# Fitting a minibinder to an LprI-like domain

How do you grip a surface that offers mostly small side chains? The site in front of us is rich in alanine, mixed with some larger hydrophobic residues and several acidic ones. A binder has to cover the nonpolar parts closely while leaving the charged groups either a partner or access to water.

Our target is the lysozyme inhibitor LprI-like N-terminal domain-containing protein from Pantoea, and our binder is a 77-residue minibinder. Every structure and outcome here is a model's computed picture of the interface, and none is a laboratory measurement.

Target sequence: MKRLHKLALIAVSLGISASALAEDTCVKQPSDGALFQCTVQQKKLAEDDLNKEYQTAKKRIVQMYGTQKKLADDYVATLVDTQRSWLRYRDGQCKLEAFAAEEGSNANAVATNLCVIRIDKERTAILKQLPY

Starting binder: MKAFSGITAEEKKDPEFLLRLAYRLTPDPEIAAEIAEAGRKFVESLPESEIEGSNLRLFLAMLQKAKEVQAREAAKQ

The two are predicted to dock like this:
């Protein structure tokens, strides 16, 4: 019996979405303090990745258009405006997802952090497709 | 009413208290009962000495059940 075939099938069948990994990791923490710190750390990683990709996407747009400066400028201006609108959406959505927990509580912060991590990772994936 | 902070071990063992917490996540009484049961099962899984310090994990257990029920209801459309 070939053990490598089973291992290869398991590895190929790992259909884990990036947004689900942070929530699954942090829910397994053995204490409330460890859970809270997990969400803080995962939020920082997701925010850093998003900001890096946003800047990299602007560079790809400029590189794609080369000497067509007007088109590059218009594309980047649209991205900047869209990113501002997206941030307002994210913050509003995460306020809704944390609504059941009292503002200022650790439960509210955890729910907010998990929501921000998820939505940031989704946005980063979209930004990686730019320019179209 | 208390949110998911400052909850005592006695309150976590009280089925009516857990149901009140569940109503922060849904207005539907049948769904609230499912969410409260998830909270009860979480508390039951803990050693007595750990119940007092479990507010965040209790909240997350109940929130995750609410998300599961939302996904189930959306699938009926």
């Amino acid at each position: 019996m070939k053990r490598l075939h089973k291992l290869a099938l398991i590895a190929v069948s790992l259909g884990i979405s990036a947004s689900a990994l942070a929530e699954d990791t942090c829910v397994k923490q053995p204490s409330d303090g460890a859970l809270f710190q997990c969400t803080v750390q995962q939020k920082k990683l997701a925010e850093d990745d998003l900001n890096k990709e946003y800047q990299t996407a602007k560079k790809r747009i400029v590189q794609m258009y080369g000497t067509q400066k007007k088109l590059a400028d218009d594309y980047v201006a649209t991205l900047v405006d869209t990113q501002r609108s997206w941030l307002r959406y994210r913050d509003g959505q995460c306020k809704l997802e944390a609504f059941a927990a009292e503002e200022g509580s650790n439960a509210n912060a955890v729910a907010t952090n998990l929501c921000v991590i998820r939505i940031d990772k989704e946005r980063t994936a979209i930004l990686k497709q730019l320019p179209y | 009413m208390k949110a998911f902070s400052g909850i005592t071990a006695e309150e976590k063992k009280d089925p009516e208290f857990l149901l009140r917490l569940a109503y922060r996540l849904t207005p539907d009484p049948e769904i609230a009962a499912e969410i409260a049961e998830a909270g009860r099962k979480f508390v039951e899984s803990l050693p007595e000495s750990e119940i007092e310090g479990s507010n965040l994990r209790l909240f997350l257990a109940m929130l995750q059940k609410a998300k599961e029920v939302q996904a189930r209801e959306a699938a009926k459309q």

Each variant is built on, and compared with, the best design so far, which I call the template. Mutations are always in the binder.

## Phe4 to Leu

We begin with Phe4 to Leu, in a loop where the ring only grazes the target's Ala100 and Ala107. Predicted affinity decreases, and we keep the starting design. The variant cannot be placed reliably on the target, so there are no new contacts to read. The ring may support the binder's own loop more than its light contacts suggest.

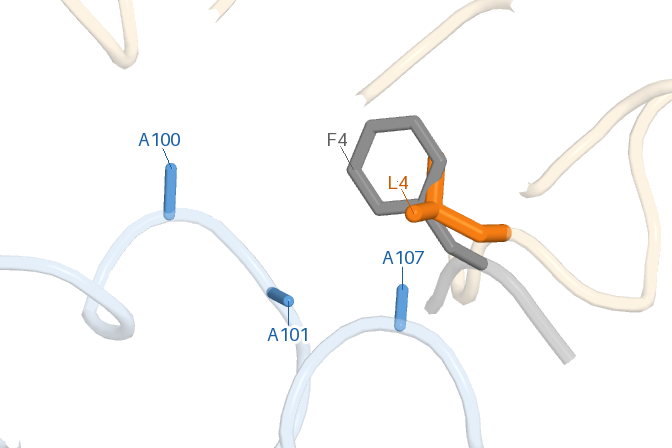
Phe4 to Leu near target Ala100, Ala101 and Ala107, with the old side chain gray, the new one orange and target residues blue. The close-ups each come from a single predicted structure, whose polar contacts are dashed; a bond that most other predictions lack is treated as absent in the text.

## Leu56 to Tyr

Next comes Leu56 to Tyr, in helix 4. The leucine nestles among the target's Asp32, Phe36, Asn106, Ala107 and Val110, and its backbone hydrogen-bonds to Asp32. Predicted binding is weaker, so the template stays. No dependable pose emerges; a plausible reading is that a long, rigid ring with a polar tip fits this enclosed spot poorly.

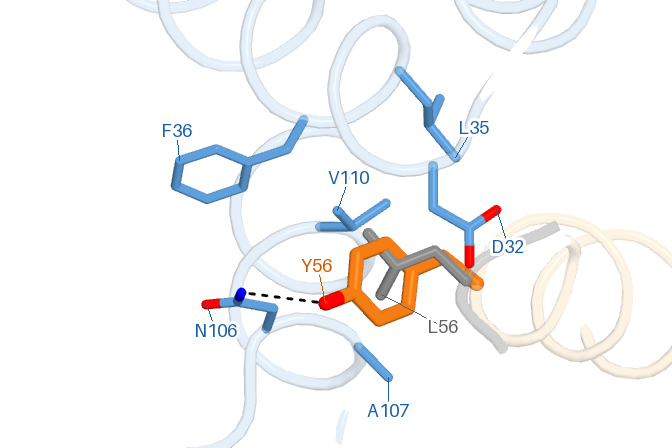
Leu56 to Tyr among target Asp32, Leu35, Phe36 and Val110.

## Ser54 to Ala

Ser54 to Ala removes a hydroxyl from a helix 4 residue that brushes the target's Asp32. Predicted affinity is about the same, and the mutation is not kept. Alanine makes the same glancing contact, which suggests that the hydroxyl contributes little.

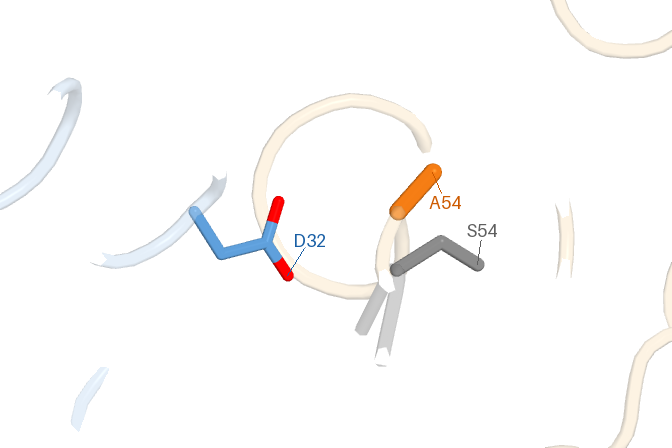
Ser54 to Ala beside target Asp32.

## Phe59 to Leu and Gln64 to Tyr

Now take two mutations in helix 4, Phe59 to Leu and Gln64 to Tyr. Phe59 lies across the target's Ala101, Ala107 and Ala111, while Gln64 just reaches its Glu23 and Val27. The pair gives weaker predicted binding and is dropped. The variant's position is uncertain. Leucine may cover the alanines less well than a flat ring, but the new tyrosine could also be responsible.

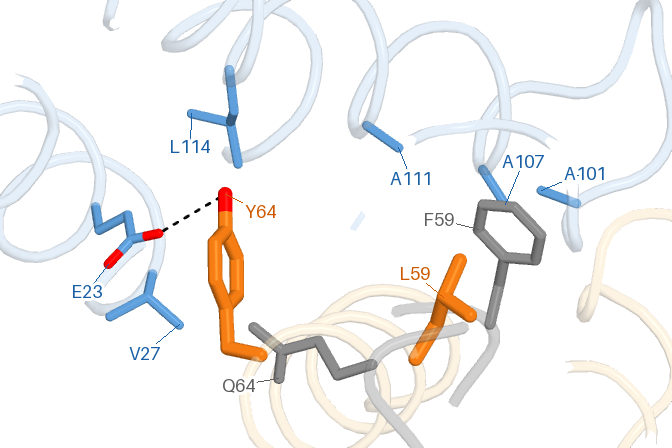
Phe59 to Leu and Gln64 to Tyr, with target Glu23, Val27, Ala101, Ala107 and Ala111.

## Leu56 to Ile and Arg57 to Lys

This variant combines Leu56 to Ile with Arg57 to Lys. Leu56 fills the spot by the target's Phe36 and Val110. Arg57 hydrogen-bonds to the backbone of target Pro30, rests on Ser31, and holds Asp32 through a salt bridge and its own backbone. Predicted binding hardly moves, and the template stands.

On the target, isoleucine trades Phe36 for Leu35, while lysine gives up the arginine's contacts for Leu35 and a hydrogen bond to the Gln29 backbone. Binder Ala3 also gains a backbone hydrogen bond with target Glu102, and binder Phe59 reaches target Ala100. Gains and losses may simply cancel.

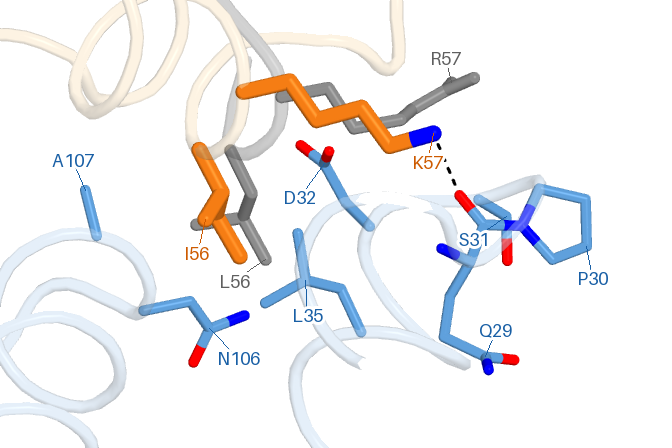
Leu56 to Ile and Arg57 to Lys, with target Gln29, Pro30, Asp32 and Leu35.

## Lys2 to Asn and Asn55 to Asp

Consider Lys2 to Asn with Asn55 to Asp. Lys2, in a loop, has no lasting target contact, and Asn55, in helix 4, hydrogen-bonds through its backbone to the target's Asp32. Predicted affinity increases, and this becomes the template.

Asp55 keeps the backbone bond, Asn2 lightly meets the target's Glu102 and Ser105, and binder Lys67 settles against target Glu97. Aspartate near the start of a helix often stabilizes it, and asparagine may let the loop sit closer, but we cannot divide the credit.

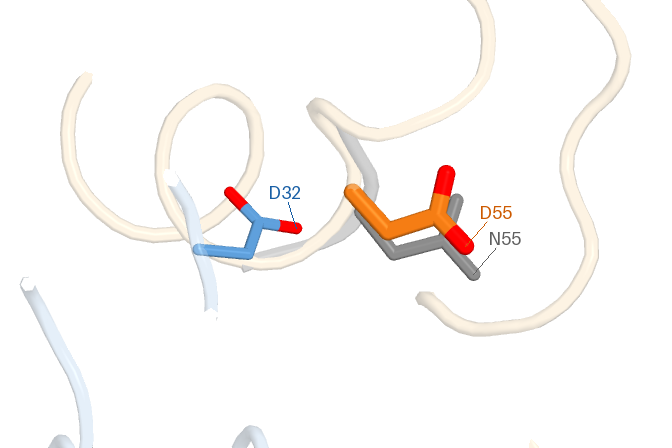
Asn55 to Asp beside target Asp32.

## Arg24 to Glu and Glu50 to Tyr

Here we have Arg24 to Glu in helix 2 and Glu50 to Tyr in a loop. The arginine hydrogen-bonds to the backbone of target Ala100, and the glutamate skims target Pro30. Predicted binding is far weaker, and neither mutation survives. No trustworthy complex is modelled. Glutamate cannot donate the arginine's hydrogen bond and may repel the target's Glu102, although the tyrosine's role is unresolved.

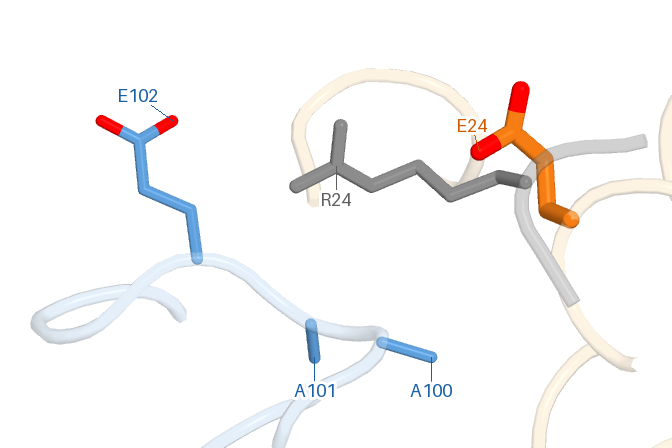
Arg24 to Glu near target Ala100, Ala101 and Glu102.

## Leu60 to Ala

Leu60 to Ala shortens a helix 4 side chain that presses against the target's Val27, Leu35 and Leu114. Predicted binding is stronger, so we carry the alanine forward. It only grazes target Val27 and Leu35, but binder Leu63 now rests on target Ala111. My inference is that the leucine props the helix away from the surface, and trimming it allows closer seating.

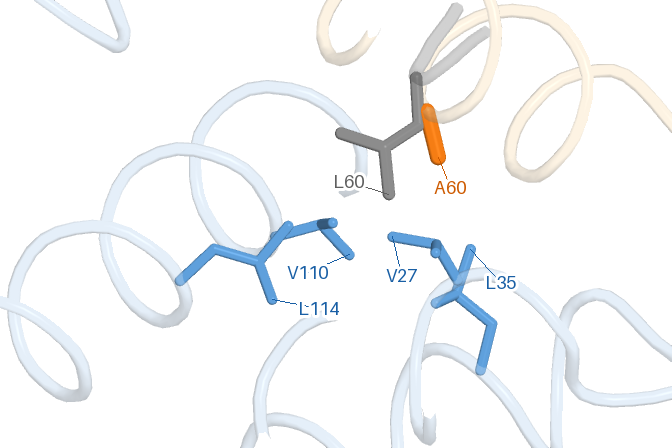
Leu60 to Ala facing target Val27, Leu35, Val110 and Leu114.

## Leu25 to Phe

In helix 2, Leu25 to Phe enlarges a residue lying against the target's Ala100. The result is an increase in predicted affinity and a new template.

Phenylalanine keeps that partner. Binder Asn2, Arg24 and Ala60 gain close contact with target Ser105, Ala100 and Val27, respectively, while binder Leu56 loses target Leu35. The broad ring probably covers the small alanine well and adjusts how the binder sits.

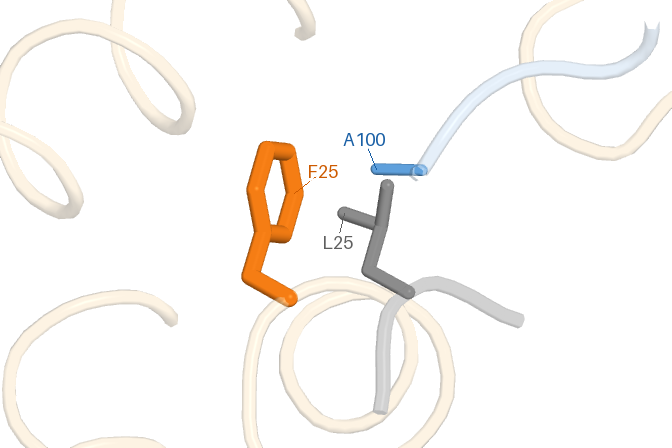
Leu25 to Phe beside target Ala100.

## Asp55 to His and Leu56 to Arg

We turn to Asp55 to His with Leu56 to Arg. Both old residues hydrogen-bond through their backbones to the target's Asp32, and the leucine also contacts its Phe36, Asn106, Ala107 and Val110. Predicted affinity decreases sharply, leaving the template as it is. The binder finds no convincing placement. Burying a charge in a largely hydrophobic spot is a likely cost, and losing the aspartate may add to it.

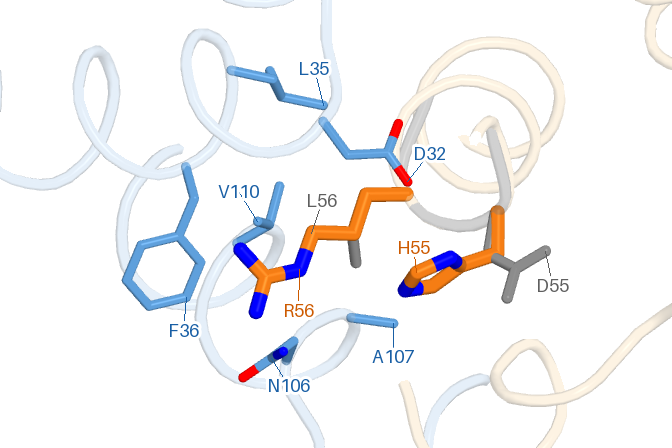
Asp55 to His and Leu56 to Arg, overlaid on the template's pose, with target Asp32, Phe36 and Val110.

## Phe25 to Pro and Ala74 to Leu

Phe25 to Pro arrives together with Ala74 to Leu. Phe25 covers the target's Ala100, whereas Ala74, in helix 4, has no consistent target partner. This variant's predicted binding is much weaker, and we discard it. Its pose is unreliable. Proline removes the ring and a backbone hydrogen-bond donor, so it may distort helix 2, though the pair does not isolate that effect.

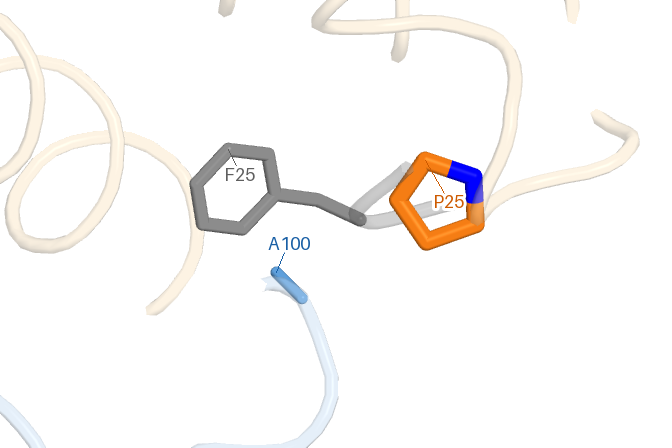
Phe25 to Pro, overlaid on the template's pose, beside target Ala100.

## Arg20 to Lys

Arg20 to Lys exchanges positive side chains at a helix 2 position with no regular target contact. Predicted affinity is essentially unchanged, and the template keeps its arginine. Lysine also stays clear of the target. Binder Asn2 loses its contact with target Ser105, apparently at little cost.

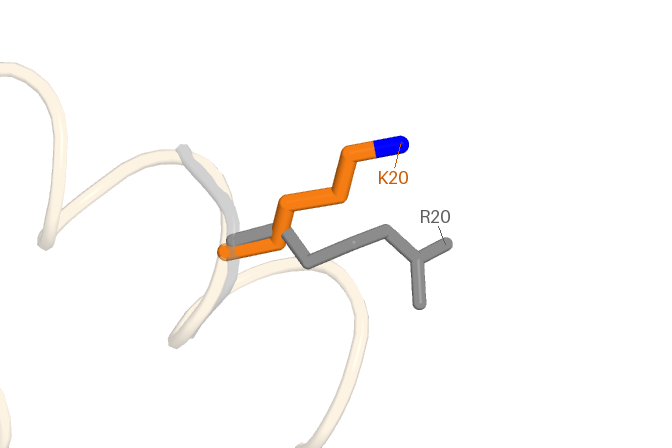
Arg20 to Lys, with no target residue close enough to draw.

## Leu63 to Ala

Leu63 to Ala shortens the helix 4 side chain resting on the target's Ala111. We see a large decrease in predicted affinity, so the leucine stays. Alanine makes no lasting contact, and the template's salt bridge between binder Arg24 and target Glu102 disappears too. Unlike position 60, this position seems to need the reach, perhaps to steady the whole binder.

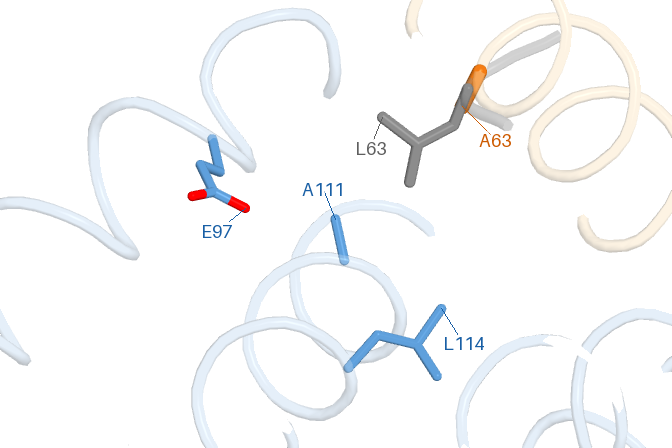
Leu63 to Ala near target Glu97, Ala111 and Leu114.

## Leu19 to Glu and Leu56 to Ala

The next pair is Leu19 to Glu and Leu56 to Ala. Leu19, in helix 2, does not steadily touch the target, while Leu56 sits among target Asp32, Phe36, Asn106, Ala107 and Val110. Predicted binding is far weaker, and the template holds. No clear binding arrangement appears. Alanine probably leaves the leucine's spot underfilled, but the glutamate could also disturb the binder's fold.

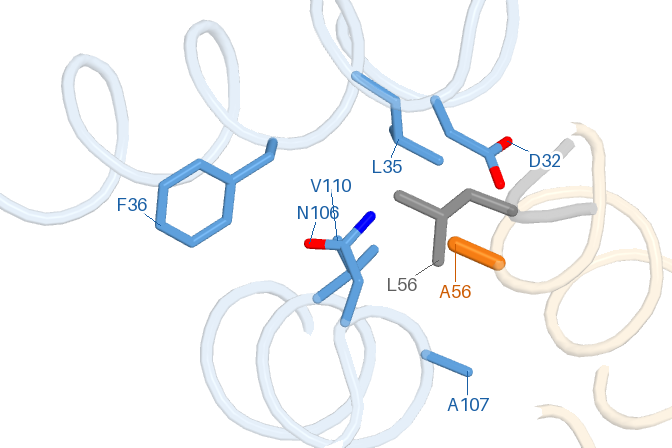
Leu56 to Ala among target Asp32, Leu35, Phe36 and Val110.

## Phe59 to Asn

Phe59 to Asn puts a small amide in place of the ring spanning the target's Ala101, Ala107 and Ala111. Predicted affinity decreases greatly, and we retain phenylalanine.

Asparagine reaches only target Ala107. Binder Asn2 loses target Ser105, and binder Ala3 and Arg24 lose their bonds to target Glu102. Methyl groups offer an amide no hydrogen bonds, and the wider losses suggest that the ring helps position the rest of the interface.

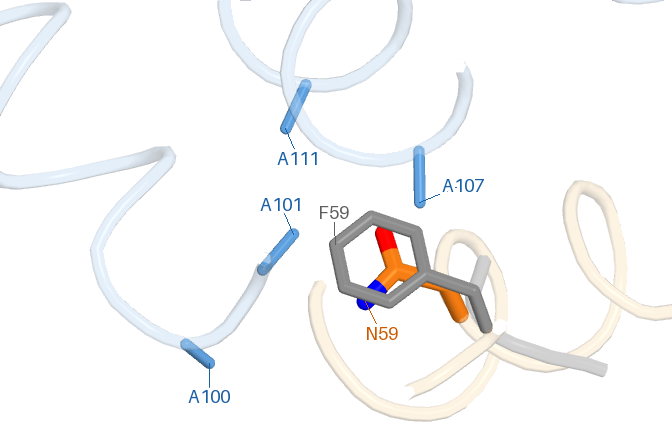
Phe59 to Asn facing target Ala100, Ala101, Ala107 and Ala111.

## Ser5 to Glu and Phe17 to Val

Now we pair Ser5 to Glu, in a loop, with Phe17 to Val, in helix 2. Neither old residue has a persistent target contact. Predicted binding is stronger, and both mutations enter the template. Glu5 just brushes the target's Asn106 and Ser105, and Val17 remains off the interface. These contacts do not explain the gain or tell us which mutation supplies it.

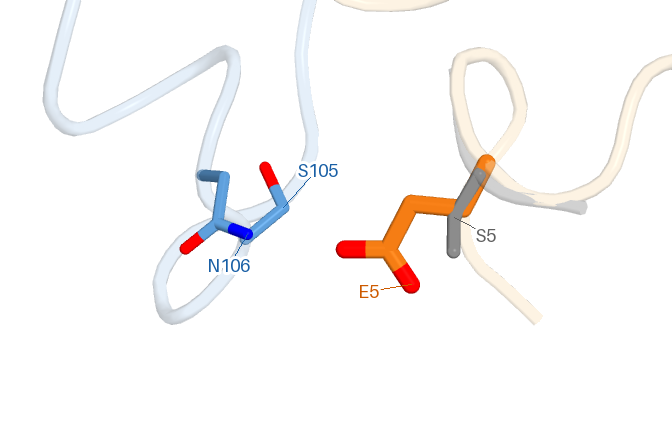
Ser5 to Glu near target Ser105 and Asn106.

## Ile7 to Leu

Ile7 to Leu moves a branch point in a loop residue without a stable target partner. Predicted affinity stays about level, so the template is unchanged. Leucine finds no partner either, consistent with a position indifferent to this small change in shape.

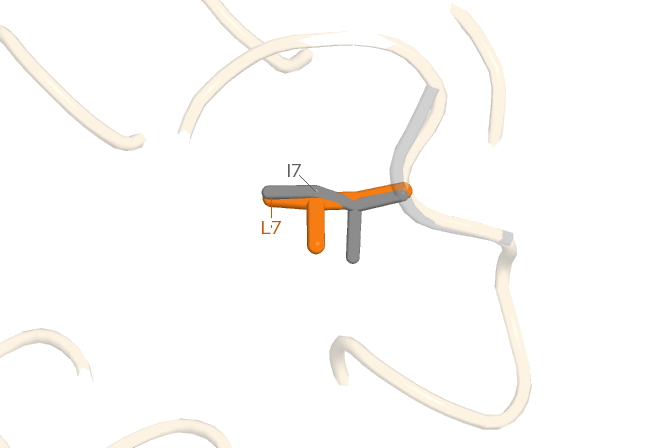
Ile7 to Leu, with no target residue near enough to show.

## Tyr23 to Gln

Tyr23 to Gln replaces a ring with a flexible amide in helix 2, where the tyrosine has no sustained target contact. Predicted affinity increases, and the variant becomes the template. Glutamine does not engage the target either, so contacts offer no explanation. An indirect effect on the binder's neighbouring Arg24 and Phe25 is possible.

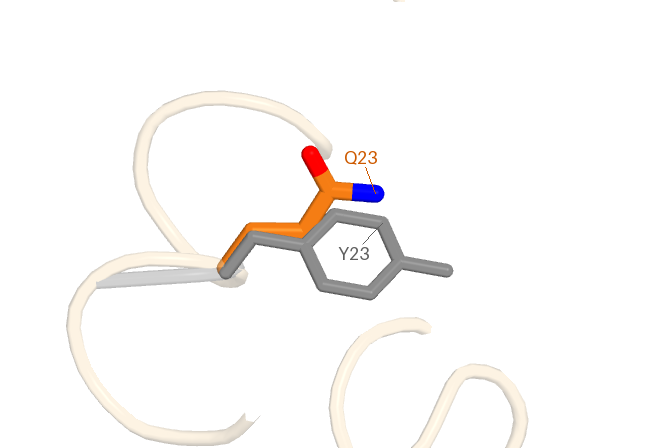
Tyr23 to Gln, with no target residue within drawing range.

## What this target wants from a binder

That template is the best design overall, with a confidently modelled interface and far stronger predicted binding than the start. It carries Lys2 to Asn, Ser5 to Glu, Phe17 to Val, Tyr23 to Gln, Leu25 to Phe, Asn55 to Asp and Leu60 to Ala.

Final binder: MNAFEGITAEEKKDPEVLLRLAQRFTPDPEIAAEIAEAGRKFVESLPESEIEGSDLRLFAAMLQKAKEVQAREAAKQ

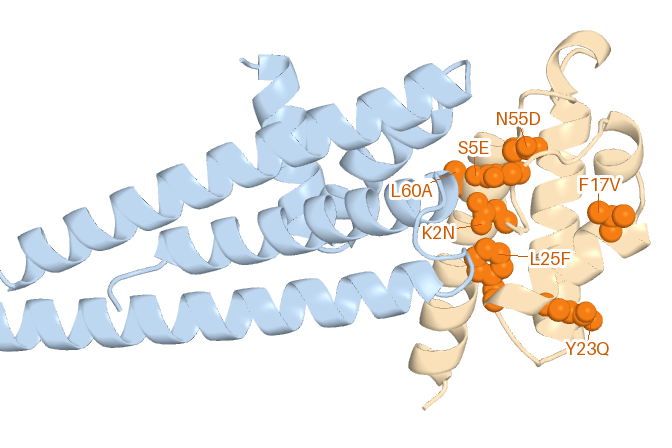
The whole final complex, with the target pale blue, the binder pale orange and side chains that differ from the start as orange spheres.

The predictions favor a carefully sized hydrophobic face on helix 4. Position 56 suits a branched aliphatic residue beside target Val110: leucine, or isoleucine when paired with Lys57. Position 59 suits phenylalanine across the target's alanines. Position 60 does better with alanine than leucine, while position 63 needs leucine's reach to target Ala111. From helix 2, phenylalanine at 25 covers target Ala100.

Around that face, the models favor polar partners for the target's acids. The binder backbone at 55 to 57 and the Arg57 side chain hold target Asp32. Binder Arg24 bonds to the target's Ala100 backbone and Glu102, which binder Asn2 and Ala3 also meet. Binder Lys67 pairs with target Glu97, though it lies near the like charge of target Arg118.

The predictions argue against tyrosine at 56, a small polar residue at 59 and a shortened side chain at 63. Less certainly, since the mutations come in pairs, they also discourage arginine or alanine at 56, an acid at 24 and proline at 25.